Antibody Fv substitutions against an Acaryochloris Hpt domain protein

The starting design was an antibody Fv that sat against a largely helical surface of its target, an Hpt domain protein from Acaryochloris, with loops from both the heavy chain (HC) and the light chain (LC). All structures and binding effects described here were computed, and none was measured.

Target sequence: MNSWPSITPISIDRTLLHEYSDGDRNFEQELLHLFVDDTQQHLANLKAAISDQNFDIATREAHHIKGASAHVGAVAMFAIAAEIETLIKQKSTSPSLPLLSQLETAYQDVIGMTEQWDQESTTLS

Starting design: VH: QVQLVQSGAEVKKPGSSVKVSCKASGDTSNIYAISWVRQAPGQGLEWMGGINPTTGTANYAPKFQDTVTITADKSTNTVYMEMRSLRSEDTAVYYCASTTPERLLWNNLIPWGQGTLVTVSS VL: QSALTQPASVSGSPGQSITISCTGTSSDSRSFRFVSWYQQHPGKAPKLMIFDVSKRPSGVSNRFSGSKSGNTASLTISGLQVEDEADYYCSSLDIDRNIAVFGGGTKLTVL

Predicted structure:
Amino acid sequence: MNSWPSITPISIDRTLLHEYSDGDRNFEQELLHLFVDDTQQHLANLKAAISDQNFDIATREAHHIKGASAHVGAVAMFAIAAEIETLIKQKSTSPSLPLLSQLETAYQDVIGMTEQWDQESTTLS
Amino acid sequence: QVQLVQSGAEVKKPGSSVKVSCKASGDTSNIYAISWVRQAPGQGLEWMGGINPTTGTANYAPKFQDTVTITADKSTNTVYMEMRSLRSEDTAVYYCASTTPERLLWNNLIPWGQGTLVTVSS
Amino acid sequence: QSALTQPASVSGSPGQSITISCTGTSSDSRSFRFVSWYQQHPGKAPKLMIFDVSKRPSGVSNRFSGSKSGNTASLTISGLQVEDEADYYCSSLDIDRNIAVFGGGTKLTVL
């Protein structure tokens, strides 16, 4: 067997999400879907604001993604969004472009995990 | 796998500054960020700030924001903490500590350097 | 003054289980997240024992476990051993500032 089990940087920490939801698995799935849907728009807004050098909007959008990520246990997205927010508050946009790409990648990992959890729930029902 | 080795003990006068180094060796691709944590004699741990060496992004606890500068030199895998306007209450052991790509958060620190005693006395 | 509250000391006998608490100071218990625990023996650097509330780094004994309920996190040490005598610190993340904070520490005495 050539497959090494990957412990990816945590897209969503199930333990942190479980603690936030008080153990209600239906609520956990609802939170994940709300997070994914909500974050799609905020990530697009952040990208546009950075491109337009609109620091006020970029700060608000990064701050939103940071807070939402912390609440659902999306540790990588939280860390990256927090770093973007720090750079934008200093009006430093050049270093934020690689971080924005990393944030987009981490977001795709969260989408994949959410779809996996949906399939697990469907299989059990 | 990653080792953090700090510069030696320092004795400083009030009002001066100190610059402590933290050199990373081993698999440095496992370093996401380096933090500085101090501990005064007989007291608890105090997070001062940290840096992501890849982006140059530094964060500081509010208490240290005006007196501490954290920098990184990627060519030597070394992070520096400089503290200015030293006072006697800055006498402490200063630790550097690392996060990894798997444990990104500033409070998830492994490994730790051996510590650097900085003594501030007149 | 510490942003995280720990008891100053706890004690136990070999073989017992003990629990060390860590309480956040925020009125919103949902903002108290991402808790870590450190062990520190005299003269040595701290050692990470628990991260992200309940996870153990490689090489940490399963006698150490972490949990959280509301605004209080707990470190539990089962099968207490003499070498567990040390100072224990909790740490959390100030999410708004993206900085780490430490509790004041708890001295564990084993006798």
């Amino acid at each position: 067997m050539n497959s090494w089990p990957s412990i990816t940087p945590i897209s969503i920490d199930r333990t942190l999400l479980h603690e936030y939801s008080d153990g209600d698995r239906n609520f956990e799935q609802e939170l994940l879907h709300l997070f994914v849907d909500d974050t799609q728009q905020h990530l697009a807004n952040l990208k546009a604001a950075i491109s337009d050098q609109n620091f006020d909007i970029a700060t608000r959008e990064a701050h939103h993604i940071k807070g939402a990520s912390a609440h659902v246990g999306a540790v990588a997205m939280f860390a990256i969004a927090a770093e973007i927010e720090t750079l934008i508050k200093q009006k430093s946009t050049s270093p934020s472009l690689p971080l924005l790409s990393q944030l987009e990648t981490a977001y795709q990992d969260v989408i994949g995990m959410t779809e996996q959890w949906d399939q697990e729930s469907t299989t059990l029902s | 796998q990653v080792q953090l080795v700090q510069s030696g003990a320092e004795v400083k006068k009030p009002g001066s500054s100190v610059k402590v180094s933290c050199k990373a060796s081993g698999d440095t691709s496992n370093i996401y960020a380096i933090s500085w944590v101090r501990q005064a004699p007989g007291q608890g741990l105090e997070w001062m700030g940290g840096i992501n060496p890849t982006t140059g992004t530094a964060n500081y606890a509010p208490k240290f924001q005006d007196t501490v500068t954290i920098t990184a030199d990627k060519s030597t895998n070394t992070v520096y903490m400089e503290m200015r306007s030293l006072r006697s209450e800055d006498t402490a052991v200063y630790y550097c500590a690392s996060t990894t790509p798997e444990r990104l958060l500033w409070n998830n620190l492994i490994p730790w350097g051996q510590g650097t005693l900085v003594t501030v006395s007149s | 003054q510490s942003a995280l509250t720990q008891p100053a000391s706890v004690s136990g006998s070999p073989g017992q289980s003990i629990t060390i608490s860590c309480t956040g100071t925020s009125s919103d218990s949902r903002s108290f997240r991402f808790v870590s625990w450190y062990q520190q023996h005299p003269g040595k650097a701290p050692k990470l024992m628990i991260f992200d509330v309940s996870k153990r780094p490689s090489g940490v004994s399963n006698r150490f476990s972490g949990s959280k309920s509301g605004n209080t996190a707990s470190l539990t040490i089962s099968g207490l051993q003499v070498e567990d005598e040390a100072d224990y610190y909790c740490s959390s993340l100030d999410i708004d500032r993206n900085i780490a904070v430490f509790g004041g520490g708890t001295k564990l005495t084993v006798l």

Numbering is sequential along each chain and follows no antibody scheme. Binder residues carry HC or LC; residues without a prefix belong to the target.

HC Y32 in CDR-H1 and HC N52, HC T55 and HC T57 in CDR-H2 all hydrogen-bonded to E83. In CDR-H3, HC L104 lay against A76 and A79, and HC L105 against V75 and F78. LC R33 hydrogen-bonded to the backbone of L16, A70 and H71, while LC F34 covered L16 and A70. LC K55 and LC K68 formed salt bridges with D13 and E19, respectively. Each round modified the best design so far, called the incumbent.

Round 1 tried LC R30I and LC R33Q, both in CDR-L1. In this variant, predicted binding was weaker than in the incumbent. LC R30 had rested on Y20, and the isoleucine did not. The shorter glutamine only grazed the residues whose backbone LC R33 had bonded, and the salt bridge from LC K68 to E19 also disappeared. These losses plausibly explained the drop, and the starting design stayed.

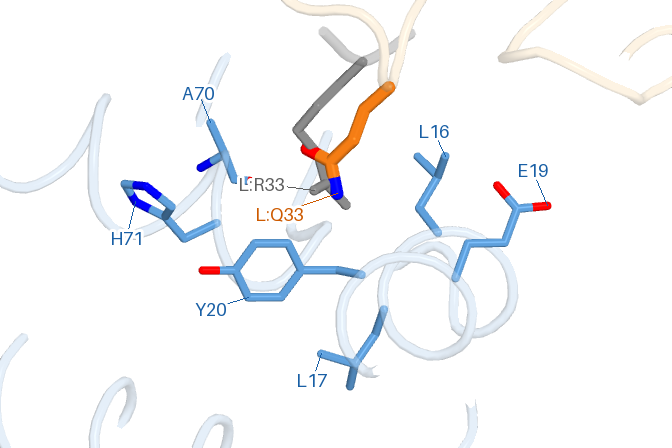
LC R33Q near L16, Y20, A70 and H71, with the old side chain gray, the new one orange and target residues blue. Each close-up shows one of several predicted models, with close polar atoms joined by dashes; the description keeps to bonds found in a majority of the models.

Round 2 paired HC L104I with LC R30V, which left modelled binding about as it was. The isoleucine kept A79 and traded A76 for I7, while the valine touched H71 in place of Y20. LC R33 lost its bond to L16. The exchanges apparently balanced out, and neither substitution was kept.

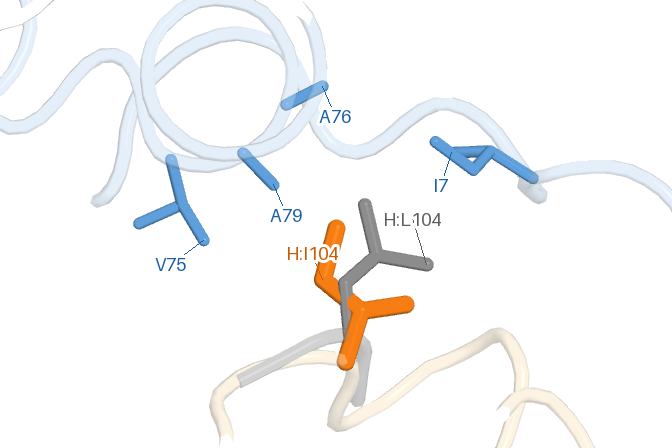
HC L104I beside I7, V75, A76 and A79.

Round 3 evaluated HC T57V and HC A58K in CDR-H2, and the result was a tighter predicted binder than the incumbent. Valine, with a methyl where threonine has a hydroxyl, gave up a hydrogen bond to E83 but still packed against E83 and T86 and added L87. The lysine made no lasting contact where alanine had brushed T86. Better nonpolar packing was a likely reason, though neither substitution was tested alone. The pair became the incumbent.

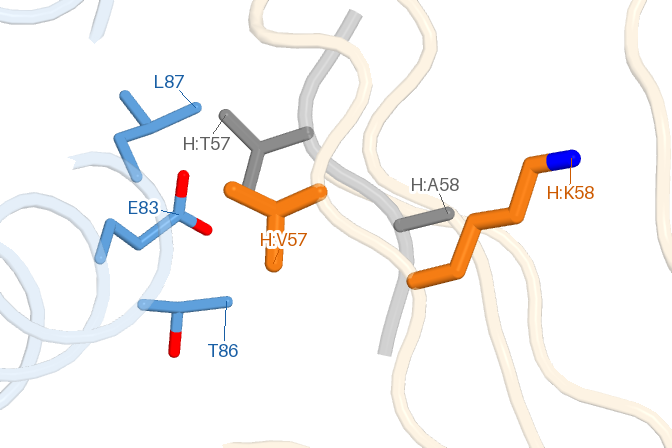
HC T57V and HC A58K beside E83, T86 and L87.

In round 4, swapping in HC P53Y and LC R33Y left an about equally good predicted binder. HC P53 in CDR-H2 had lain against W4; its replacement had no steady partner, although HC T54 picked up P5. LC Y33 lost the arginine's bond to the A70 backbone but packed against Y20, A70 and H71 and hydrogen-bonded to Y20 and H71. A large polar aromatic thus seemed able to stand in for arginine. The incumbent was unchanged.

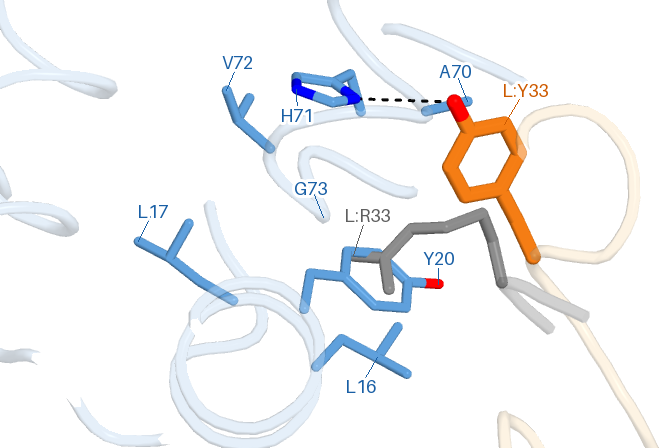
LC R33Y among L16, Y20, A70 and H71.

Round 5 put HC E102N and HC L105K into CDR-H3, and computed binding was down against the incumbent. HC residue 102 only skimmed the target in either form. HC L105 had packed against V75 and F78, whereas lysine hardly reached V75, and LC V53 also came off L16. A charged side chain probably suited this hydrophobic patch poorly. Both substitutions were dropped.

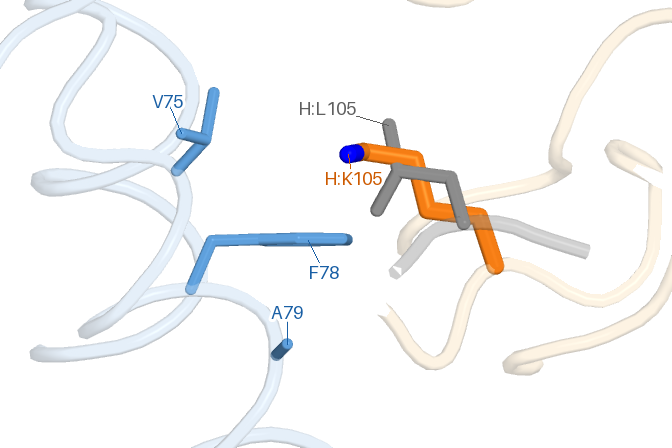
HC L105K next to V75, F78 and A79.

For HC P53V with LC F34L in round 6, the prediction was that binding fell sharply. HC P53 had contacted W4, and LC F34 had spanned L16, A70, V75 and F78. The variant could not be placed reliably on the target, so its contacts were unknown. Since the proline had been replaced without net harm in round 4, suspicion fell on losing the broad aromatic ring, though valine might also have disturbed CDR-H2. The incumbent stayed.

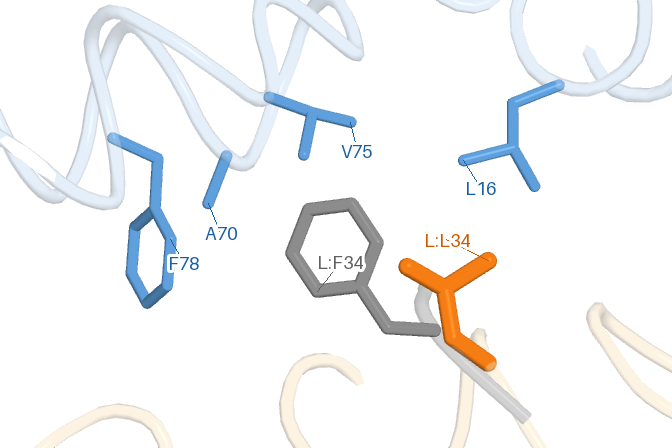
LC F34L with L16, A70, V75 and F78.

Round 7 combined HC I110D and LC R33D, and in this variant the modelled association was far weaker than in the incumbent. No dependable bound arrangement emerged. HC I110 in CDR-H3 had made no steady contact, while LC R33 had touched Y20 and bonded to the A70 backbone. Aspartate is short and cannot donate a side-chain hydrogen bond to a carbonyl, which offered one explanation; an effect on CDR-H3 shape was another. The pair was discarded.

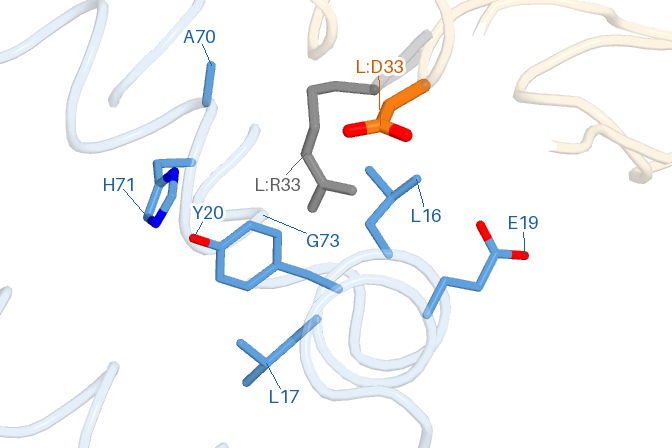
LC R33D near L16, E19, Y20, A70 and H71.

What HC N30K and LC D96E did to predicted binding in round 8 was leave it roughly unchanged. HC residue 30 in CDR-H1 held no contact before or after. LC residue 96 in CDR-L3 kept its backbone hydrogen bond to K66, an interaction that need not depend on side-chain length. Neither was carried forward.

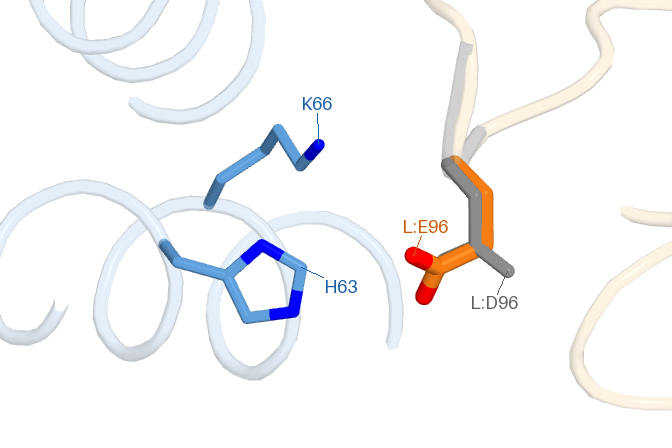
LC D96E beside H63 and K66.

Round 9 tested HC T54F with LC L93Y, giving a binder predicted to be about as tight as the incumbent. Phenylalanine settled against S3 and W4, where threonine had only brushed W4 and P5. The tyrosine in CDR-L3 contacted F78 as leucine had. HC Y32 gained packing against E83, and LC V53 lost L16. The larger rings brought no evident net benefit and were not kept.

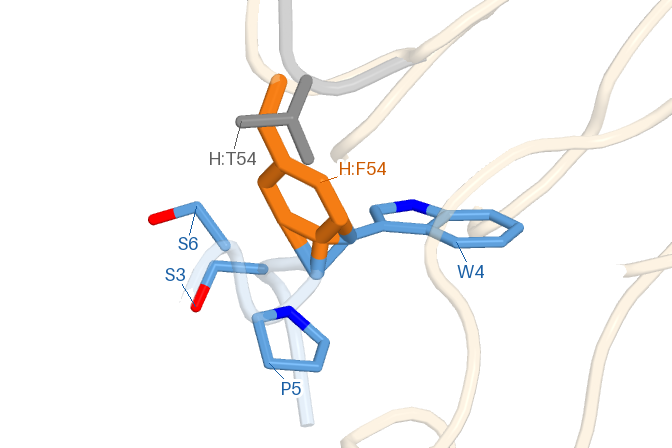
HC T54F alongside S3, W4, P5 and S6.

Swapping in HC Y32D and HC N52R in round 10 left a much weaker predicted binder. Arginine turned the asparagine's hydrogen bond with E83 into a salt bridge. Aspartate, however, lost both the tyrosine's packing against I7 and its bond to E83, and LC V53 left L16. The bridge apparently could not make up for this, perhaps because the aspartate also put negative charge near E83. The incumbent stood.

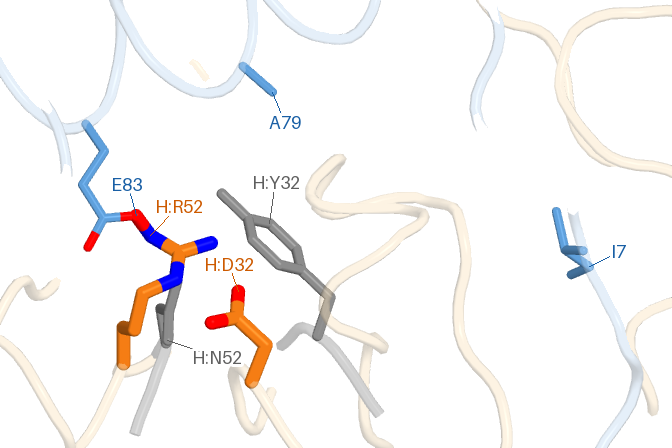
HC N52R and HC Y32D with I7, A79 and E83.

Round 11 placed HC T54N and HC I110G on the binder, and expected binding was up on the incumbent. HC T54 had grazed W4 and P5, but the asparagine made no steady contact in this model, nor did HC residue 110 in either form. The only gain was HC L104 touching P9. The contacts did not really explain the improvement, although glycine might have let CDR-H3 settle differently. Both substitutions joined the incumbent.

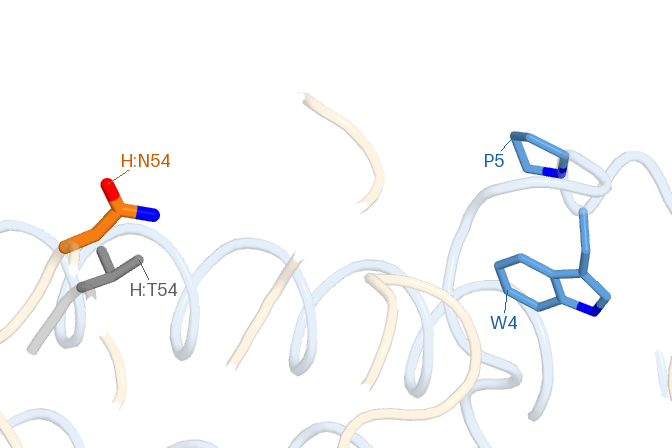
HC T54N near W4 and P5.

The call for LC K55W with LC D96Y in round 12 was a steep fall in predicted binding. The variant had no trustworthy placement on the target. LC K55 in CDR-L2 had paired with D13, whereas LC D96 had only a glancing contact with K66 in this incumbent. Losing the salt bridge was a plausible cause, as was the added bulk of either aromatic. Neither was retained.

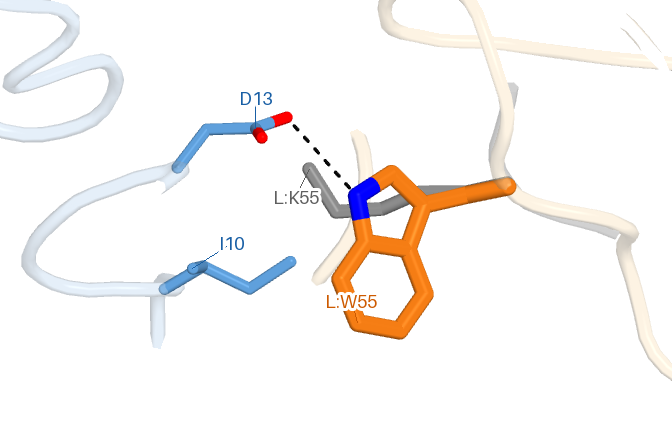
LC K55W beside I10 and D13.

In the round 13 variant, HC V57R with LC K55A, computed binding was far weaker than in the incumbent. Again the complex could not be modelled with confidence. Alanine could not supply the charge that had paired with D13, and arginine put a long, charged chain where valine had fitted against E83, T86 and L87. Together with round 12, this suggested that the lysine mattered, though it was never changed alone. The incumbent stayed.

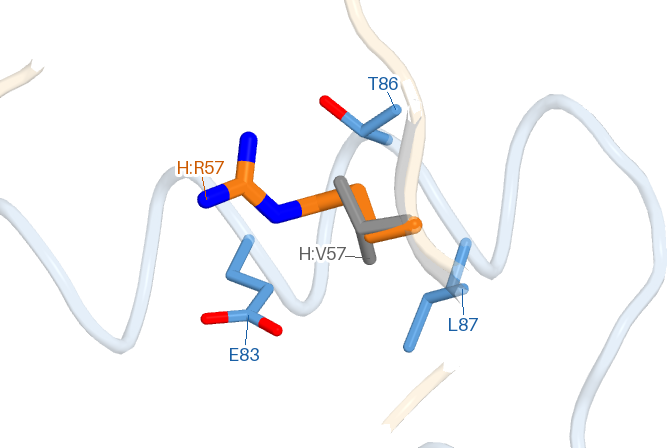
HC V57R next to E83, T86 and L87.

Round 14 introduced HC L104Y alone, and its effect was to strengthen predicted binding. Leucine had touched P9 and A79. Tyrosine lay across I7, V75, A76 and A79 and hydrogen-bonded to the A76 backbone. Nearby, HC Y32 gained packing against S6 and I7, and HC P101 against P5. The gain belonged to this substitution, probably because tyrosine offered both a wider nonpolar surface and a polar anchor. It was kept.

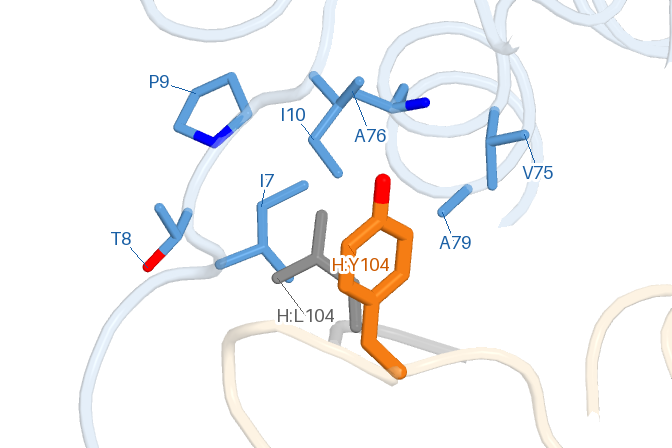
HC L104Y among I7, P9, V75, A76 and A79.

The best design overall carried HC T54N, HC T57V, HC A58K, HC L104Y and HC I110G, with LC unchanged. Its predicted binding was far better than that of the starting design, and its interface was modelled with confidence. In this model HC N54 did engage the target, hydrogen-bonding to the backbone of W4 and P5.

Final design: VH: QVQLVQSGAEVKKPGSSVKVSCKASGDTSNIYAISWVRQAPGQGLEWMGGINPNTGVKNYAPKFQDTVTITADKSTNTVYMEMRSLRSEDTAVYYCASTTPERYLWNNLGPWGQGTLVTVSS VL: QSALTQPASVSGSPGQSITISCTGTSSDSRSFRFVSWYQQHPGKAPKLMIFDVSKRPSGVSNRFSGSKSGNTASLTISGLQVEDEADYYCSSLDIDRNIAVFGGGTKLTVL

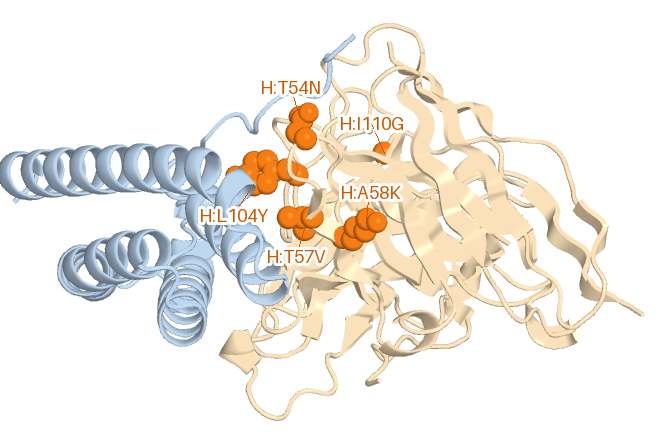
The whole final complex, with the target pale blue, the binder pale orange and side chains that differ from the start as orange spheres.

The predictions favored a binder that covered the nonpolar patch of V75, A76, F78 and A79, using tyrosine at HC 104, leucine at HC 105 and phenylalanine at LC 34. Around E83 they favored hydrogen-bond donors, HC Y32 and HC N52, with a compact valine at HC 57 reaching T86 and L87. They also favored a large hydrogen-bonding residue at LC 33, arginine or tyrosine, and a lysine at LC 55 facing D13. Asparagine at HC 54 and glycine at HC 110 helped as a pair, for unclear reasons.

The predictions argued against charged residues at HC 105 or HC 57, aspartate at HC 32, glutamine or aspartate at LC 33, leucine at LC 34, and removing the LC 55 lysine. Only HC L104Y was tested in isolation, so the other preferences remained inferences from paired substitutions.